# Fitting two helices to a MazG-like domain

How does a small protein hold on to a surface that mixes greasy patches with charges of both signs? Nonpolar side chains need close packing, while charged ones need partners to make up for any water they lose. That is the problem posed by this helical site on a bacterial NTP pyrophosphohydrolase MazG-like domain-containing protein.

The target sequence: MTKLEEEIEELKEALLLGEKEKAKDELGDILFVLVNLSRFLKVHPEKALSRTIRKFKTRFRYVEKRLQSMGKSFEQSNLAEMDGLWEEAKARSKRKARGAKAS

Our starting binder, with 78 residues: SNARLARQLTALFAAVLRPIMRRAGRQFIREEEEENGGDNLSPAERAEIRRRAAEFVSFVSAREMRKFKKRLKKYLAQ

Co-folded model of the target and the binder:
Amino acid sequence: MTKLEEEIEELKEALLLGEKEKAKDELGDILFVLVNLSRFLKVHPEKALSRTIRKFKTRFRYVEKRLQSMGKSFEQSNLAEMDGLWEEAKARSKRKARGAKAS
Amino acid sequence: SNARLARQLTALFAAVLRPIMRRAGRQFIREEEEENGGDNLSPAERAEIRRRAAEFVSFVSAREMRKFKKRLKKYLAQ
């Protein structure tokens, strides 16, 4: 964690000073630290990313279904409505997890 | 200044987010095609899955950018 904090500070400094090549190097160092941390924690970073993508897809499909039930395409909706439906999808999956455990 | 730093960090985040969301779009297409018939899908069905993937990528990218900008503003807030 301390190493990650150090690399973030070096990235901020490079950006502030307009040192573009140094900023690229510091981003690489941050990614390297994150990969090593995931290995230490026995987390597979590619699997973790795929899990997050699948989670987002599930929420998006819920938004699609809700808009379809309203007779709307995405073009006929707006960002606030879709954000609200996304938050519904997020809350719904948490309730399903709790409900399954309670039964 | 904080404004210049915020623009630079936002640009960096967008550059990192773009390839991640391209991968997300490919995963969306792969999984939807497998779920809905695989090699038996018609060209029209494949086109619809790709259209939905584009909407998925666009919507999620916009959400992640808004979240990043909000957190960055709070972090740099004074």

Every structure here is a computer model, and every effect on binding is predicted from those models rather than measured.

The binder's first helix runs past the target's L15, I53 and K57. Its second covers the target's aromatic F56, F60 and W86 and reaches the acidic D83 and E87. Edits always refer to the binder, and each variant is built on the current lead, the best design so far.

## 1. L9F and A24N

We begin on the first helix, where L9 rests on the target's L15 and A24 on its I53. It seems from the prediction that the L9F, A24N variant binds much less strongly than the current lead, our starting design. No reliable pose emerges. Polar asparagine may suit I53 poorly, but we cannot separate the two edits.

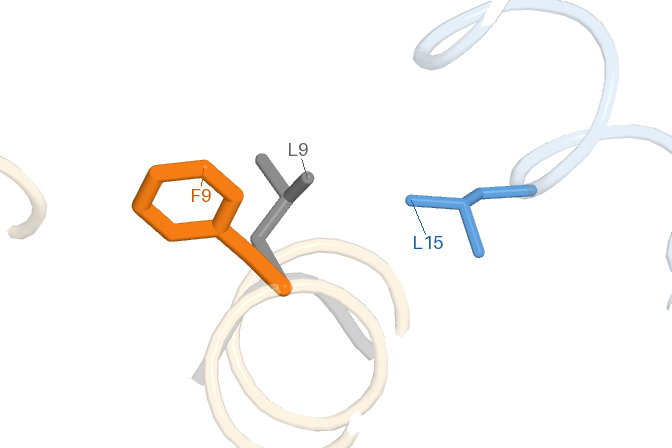
L9F beside target L15, overlaid on the earlier pose, with the old side chain gray, the new one orange and target residues blue. Here and below, any dashes link polar atoms that lie close in one sampled model; the text counts only contacts that most of the models share.

## 2. L5I, E55P and R66V

L5 touches target L15, E55 lies against target F60 and F74, and R66 contacts target L79 while pairing with D83. Carrying these edits, the binder is predicted to bind far worse than the current lead. Its placement becomes uncertain. Proline lacks a backbone NH and may disrupt the second helix, while valine cannot replace a salt bridge.

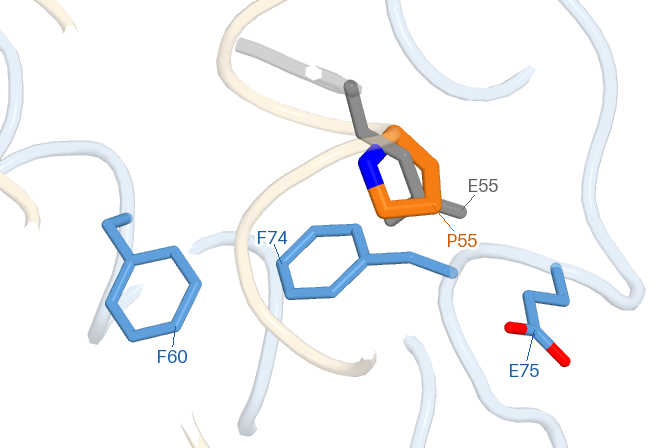
E55P with target F60, F74 and E75.

## 3. F28W, F56W and R66F

The binder's F28 and F56 both lean on target K57 and F60, the latter also meeting the target's own F56. R66 pairs with target D83. With all three edits in place, predicted binding is much weaker than for the current lead. We get no dependable structure. Two larger rings may crowd the site, and a useful charge is probably lost too.

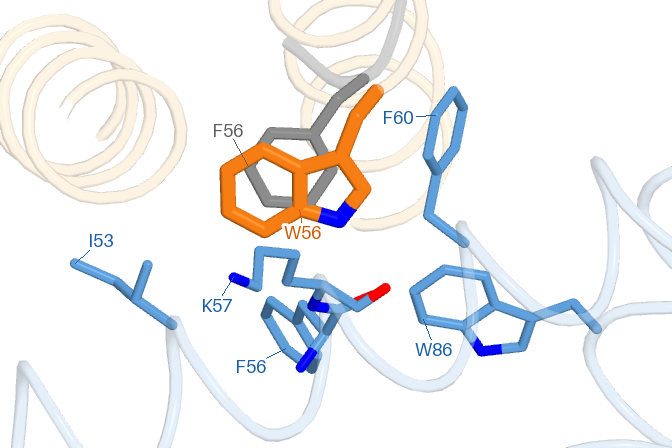
F56W overlaid on the earlier pose, among target I53, F56, K57, F60 and W86.

## 4. F28L and E31W

F28 sits against target K57 and F60, and E31 forms salt bridges with target R54 and K57. The computed effect on the binder's hold: far looser. The model cannot settle on an arrangement. Plausibly, this basic patch prefers a carboxylate to a bulky neutral ring, although the loss of F28 may matter too.

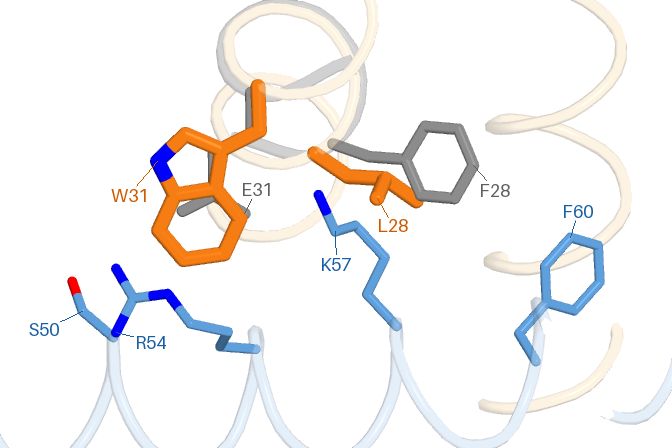
E31W and F28L overlaid on the earlier pose, near target S50, R54, K57 and F60.

## 5. L5S and F28L

Now F28L, at target K57 and F60, accompanies an edit to L5, which covers target L15. This variant appears in the model to bind much less strongly than the current lead. No trustworthy pose is found. Both edits remove nonpolar surface. Having appeared in two losses, F28L is a suspect, though never tested alone.

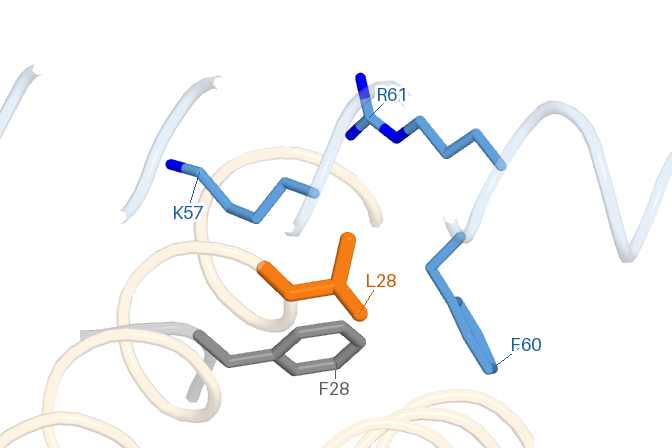
F28L with target K57, F60 and R61.

## 6. L9I, A24I and R63T

L9 and A24 touch target L15 and I53, respectively. R63 lies across target W86 and forms salt bridges with D83 and E87. Carrying these edits, the binder is expected to bind far worse than the current lead. Its position is unresolved. Threonine has neither arginine's reach nor its charge, and the branched isoleucines might also fit poorly.

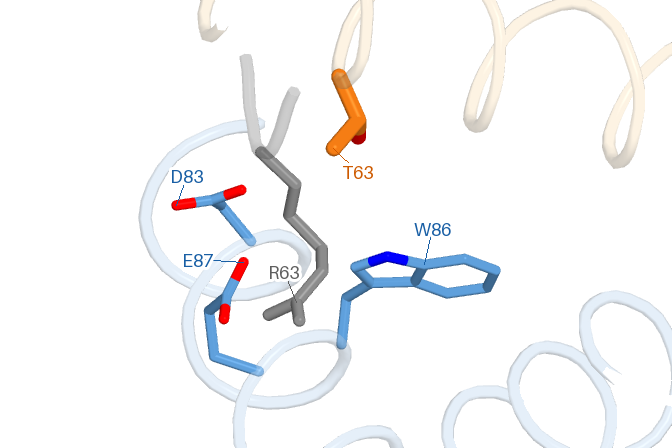
R63T with target D83, W86 and E87.

## 7. R23D and R63E

R23 hydrogen-bonds to target S50 and the backbone of E46, and rests on L49 and I53. R63 pairs with target D83 and E87. With both turned acidic, modelled binding is much weaker than for the current lead. There is no convincing pose. Aspartate is probably too short to replace R23, and glutamate at 63 would face its own charge.

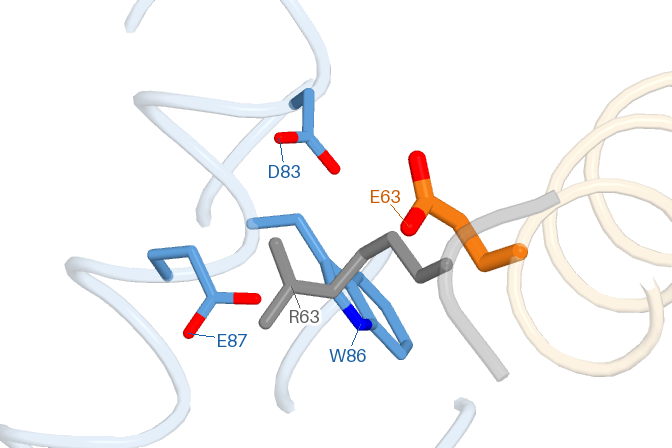
R63E with target D83, W86 and E87.

## 8. E31D, E55P and Y75L

E31 pairs with target R54 and K57, E55 touches target F60 and F74, and Y75 hydrogen-bonds to target K12. The predicted effect on the binder's grip: much looser. The complex is too uncertain to inspect. Proline within a helix is again a likely culprit, but a shorter acid and a lost hydroxyl could contribute.

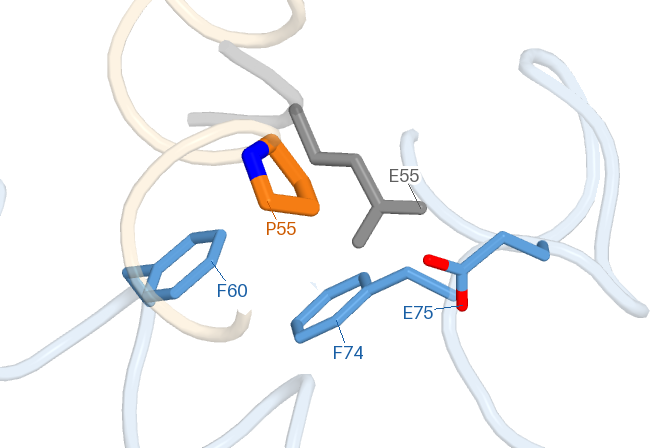
E55P with target F60, F74 and E75.

## 9. E35D and Y75W

E35 makes a salt bridge with target R61, while Y75 both packs against and hydrogen-bonds to target K12. This variant seems, by prediction, to bind about as strongly as the current lead, which stays. D35 only grazes target K57 and R61, and W75 keeps the packing without the hydrogen bond. Binder E55 also loses its proximity to target E75. Either the lost bonds matter little or the changes offset each other.

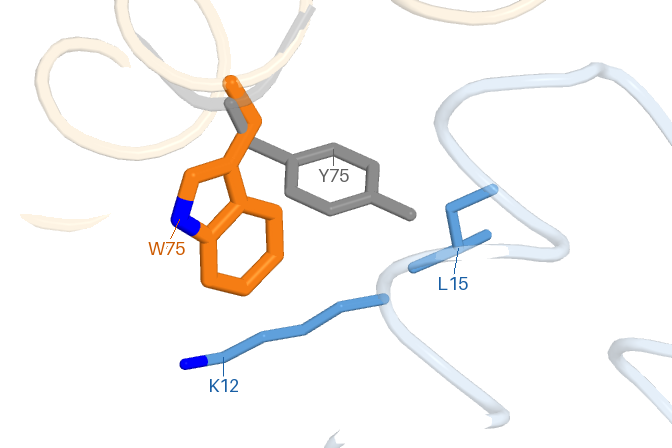
Y75W near target K12 and L15, with the old binder overlaid on the new pose.

## 10. Q27G, E32Y and R52A

Q27 touches target I53 and hydrogen-bonds to the backbone of S50. E32 pairs with target K57 and R61, and R52 with target E64, though it also lies near R61. Carrying these edits, the binder is predicted to bind far worse than the current lead. No clear pose results. Removing several polar links while introducing flexible glycine into a helix may be too much.

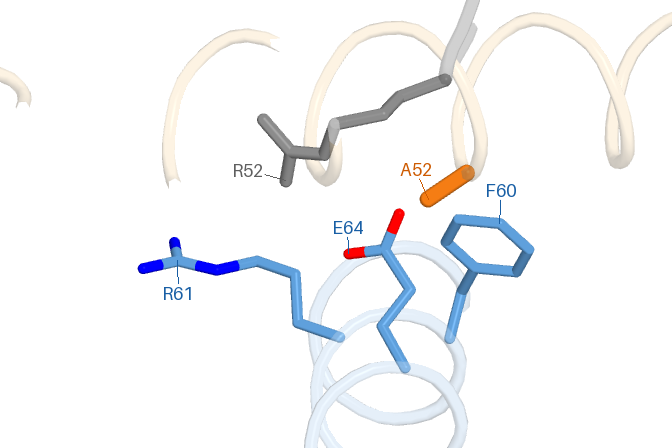
R52A overlaid on the earlier pose, near target F60, R61 and E64.

## 11. A24V and E64H

A24 sits against target I53, and the binder's E64 just brushes target F56. With both edits in place, computed binding is much weaker than for the current lead. The placement is unreliable, and such modest contacts explain little. Perhaps branched valine fits less well than alanine, though histidine could be responsible.

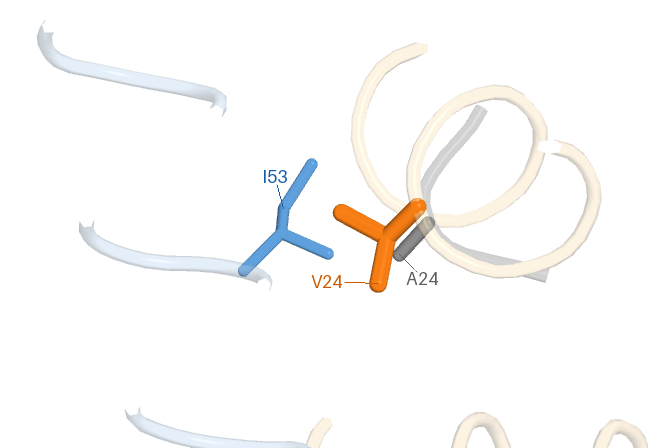
A24V overlaid on the earlier pose, beside target I53.

## 12. E35R and F59A

E35 pairs with target R61, and F59 nestles among target F60, L79, M82 and W86. The expected effect on the binder's hold: far looser. We have no credible structure to examine. Alanine would leave this hydrophobic pocket largely empty, and arginine would put like charges together. Either might account for the loss.

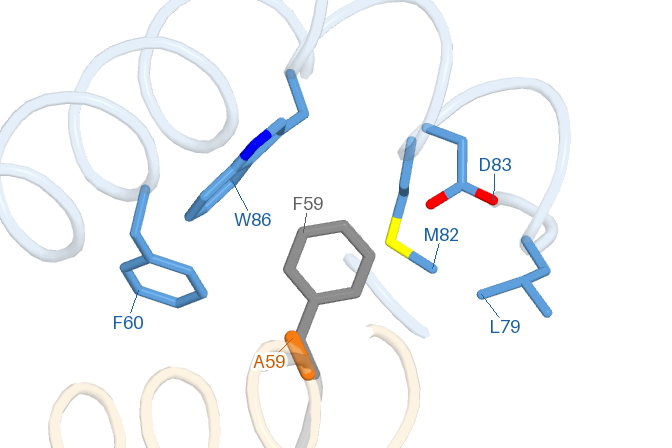
F59A overlaid on the earlier pose, among target F60, L79, M82, D83 and W86.

## 13. A24S and R63A

We return to A24, against target I53, and R63, across target D83, W86 and E87. The model suggests that this variant binds much less strongly than the current lead. Its pose remains undetermined. Alanine cannot make arginine's salt bridges, a plausible cause, but serine also brings a hydroxyl to a nonpolar contact.

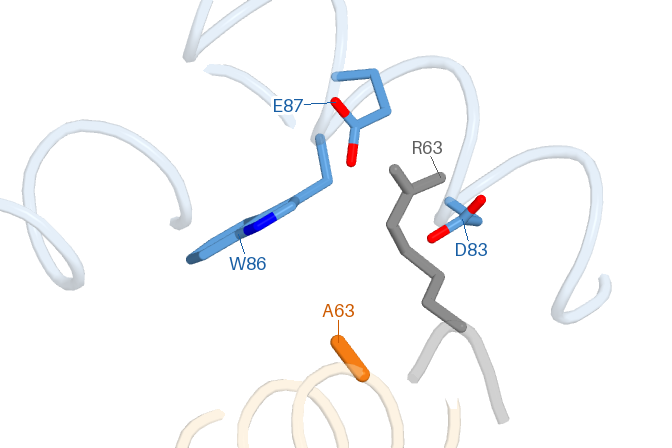
R63A with target D83, W86 and E87.

## 14. E35L and V60L

E35 pairs with target R61, and V60 touches target F56 and W86. Carrying these edits, the binder is predicted to bind like the current lead, so neither is kept. L60 meets the same rings, while L35 hardly reaches target K57 and R61. Elsewhere, target L79 trades binder R66 for A62, among other shifts. The salt bridge at 35 again looks dispensable.

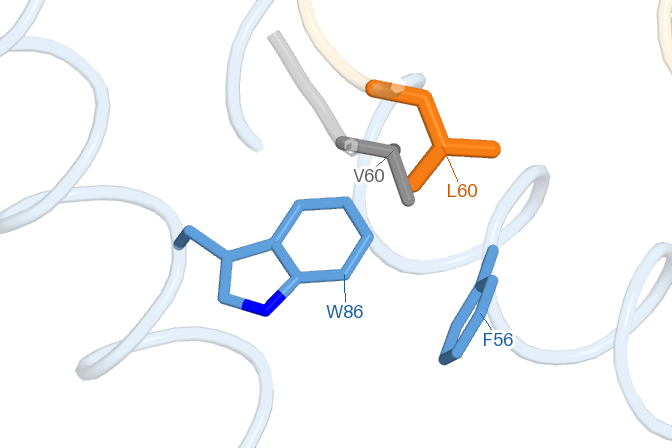
V60L with target F56 and W86.

## 15. Q8G, E55H and F59Y

Q8 touches target L15. E55 rests on target F60 and F74, close to the acidic E64 and E75, and F59 occupies the pocket by target M82 and W86. With these edits in place, predicted binding is stronger than for the current lead, and all three are carried forward.

H55 keeps the packing and hydrogen-bonds to target E75, where an acid faced an acid. Y59 keeps its pocket contacts, adds target F74, and hydrogen-bonds to D83 and the backbone of M82 and D83. G8 has no lasting contact, and binder F28 leaves target F60. Relieved repulsion and new hydrogen bonds probably outweigh those losses, though no edit is isolated.

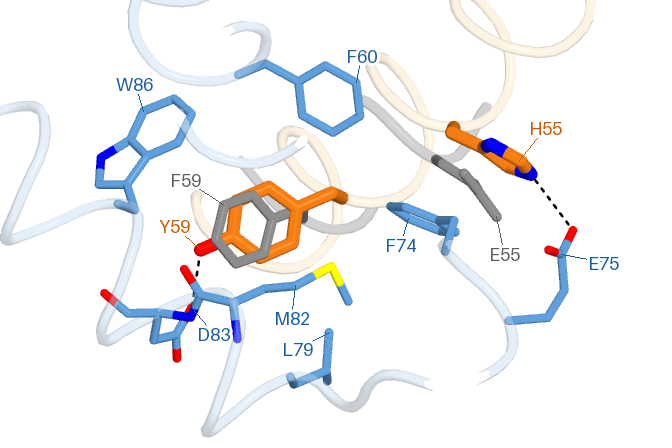
F59Y and E55H with target F60, F74, E75, L79, M82, D83 and W86.

## 16. E31R, E32D and R63V

E31 and E32 pair with the target's basic R54, K57 and R61, while R63 pairs with its D83 and E87. The modelled effect on the binder's grip: much looser than the current lead's. No dependable pose appears. Reversing one charge, shortening another's reach and removing a third probably spoils the match at both patches.

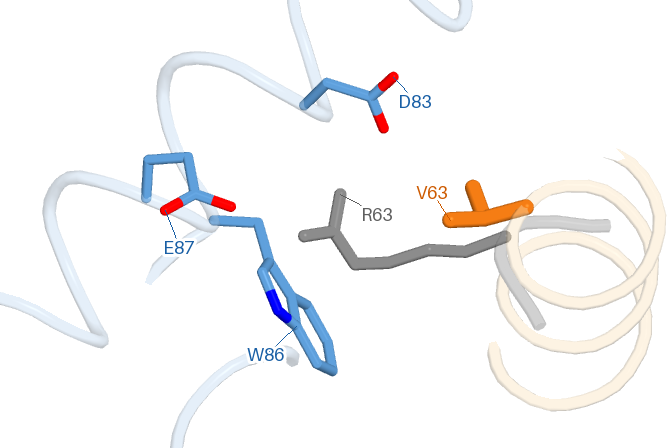
R63V overlaid on the earlier pose, near target D83, W86 and E87.

## 17. S58A and E64Q

S58 has no persistent target contact, and binder E64 only skims target F56. It seems from the computation that this variant binds more strongly than the current lead, and we keep both edits.

Q64 now packs against target F56, while A58 still has no steady partner. Farther off, binder R4 and L5 gain contacts with target L16 and K12, respectively. A neutral amide may sit more easily beside a ring, and alanine may steady the helix.

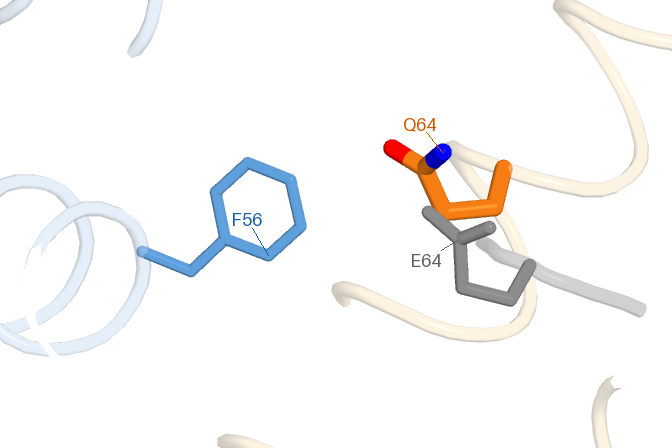
E64Q beside target F56.

## 18. L9F and Y75W

L9 rests on target L15, and Y75 hydrogen-bonds to target K12. Carrying L9F and Y75W, the binder is predicted to bind better than the current lead, so both are kept.

F9 spreads across target L11, K12 and L15, while W75 gives up K12 for target I8. Broader nonpolar coverage likely helps. Recall that Y75W was part of a tie, and L9F part of a large loss alongside A24N. That casts suspicion on A24N, although the surrounding binder has since changed.

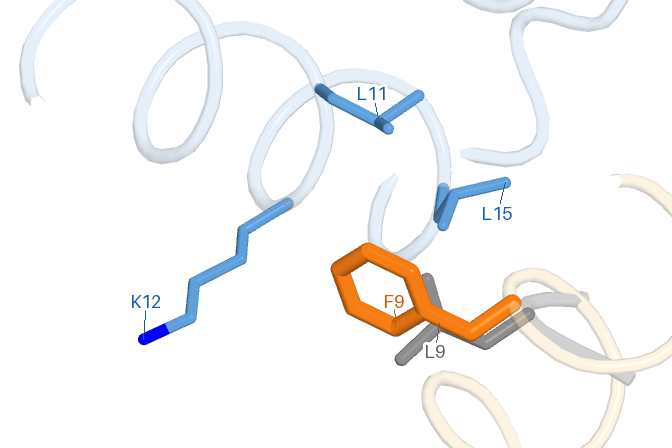
L9F with target L11, K12 and L15.

## What this target asks of a binder

The best design carries Q8G, L9F, E55H, S58A, F59Y, E64Q and Y75W. It has a confidently modelled interface and is predicted to bind far better than the start.

Its sequence: SNARLARGFTALFAAVLRPIMRRAGRQFIREEEEENGGDNLSPAERAEIRRRAAHFVAYVSARQMRKFKKRLKKWLAQ

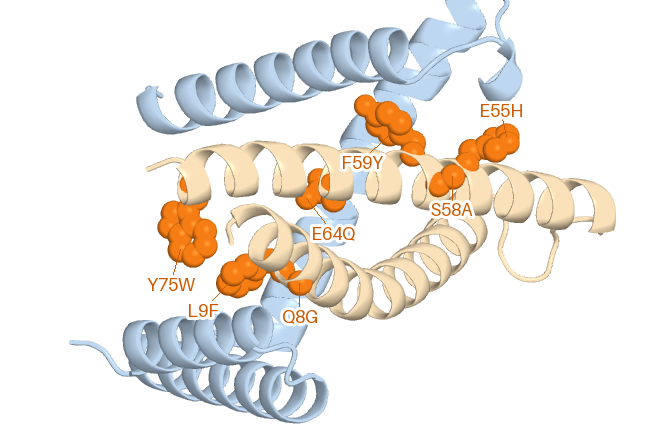
The final complex, with the target pale blue, the binder pale orange and side chains that differ from the start as orange spheres.

The predictions favor broad nonpolar coverage of the target's I8, L11 and L15, supplied by binder L5, F9, L12 and W75. Around the target's aromatic cluster, they favor binder F56, valine or leucine at 60, and side chains that both pack and hydrogen-bond: histidine at 55 and tyrosine at 59. Neutral glutamine appears to suit position 64.

They also favor matched charges, with binder E31 and E32 facing the target's R54, K57 and R61, and binder R63 and R66 facing its acidic patch around D83. Binder R23 and Q27 supply hydrogen bonds around target S50, whereas position 35 tolerates aspartate or leucine.

The predictions argue against proline at binder position 55, emptying the pocket at 59, reversing paired charges, and replacing A24, F28 or R63. Because every variant combined edits, these preferences remain inferences about each position.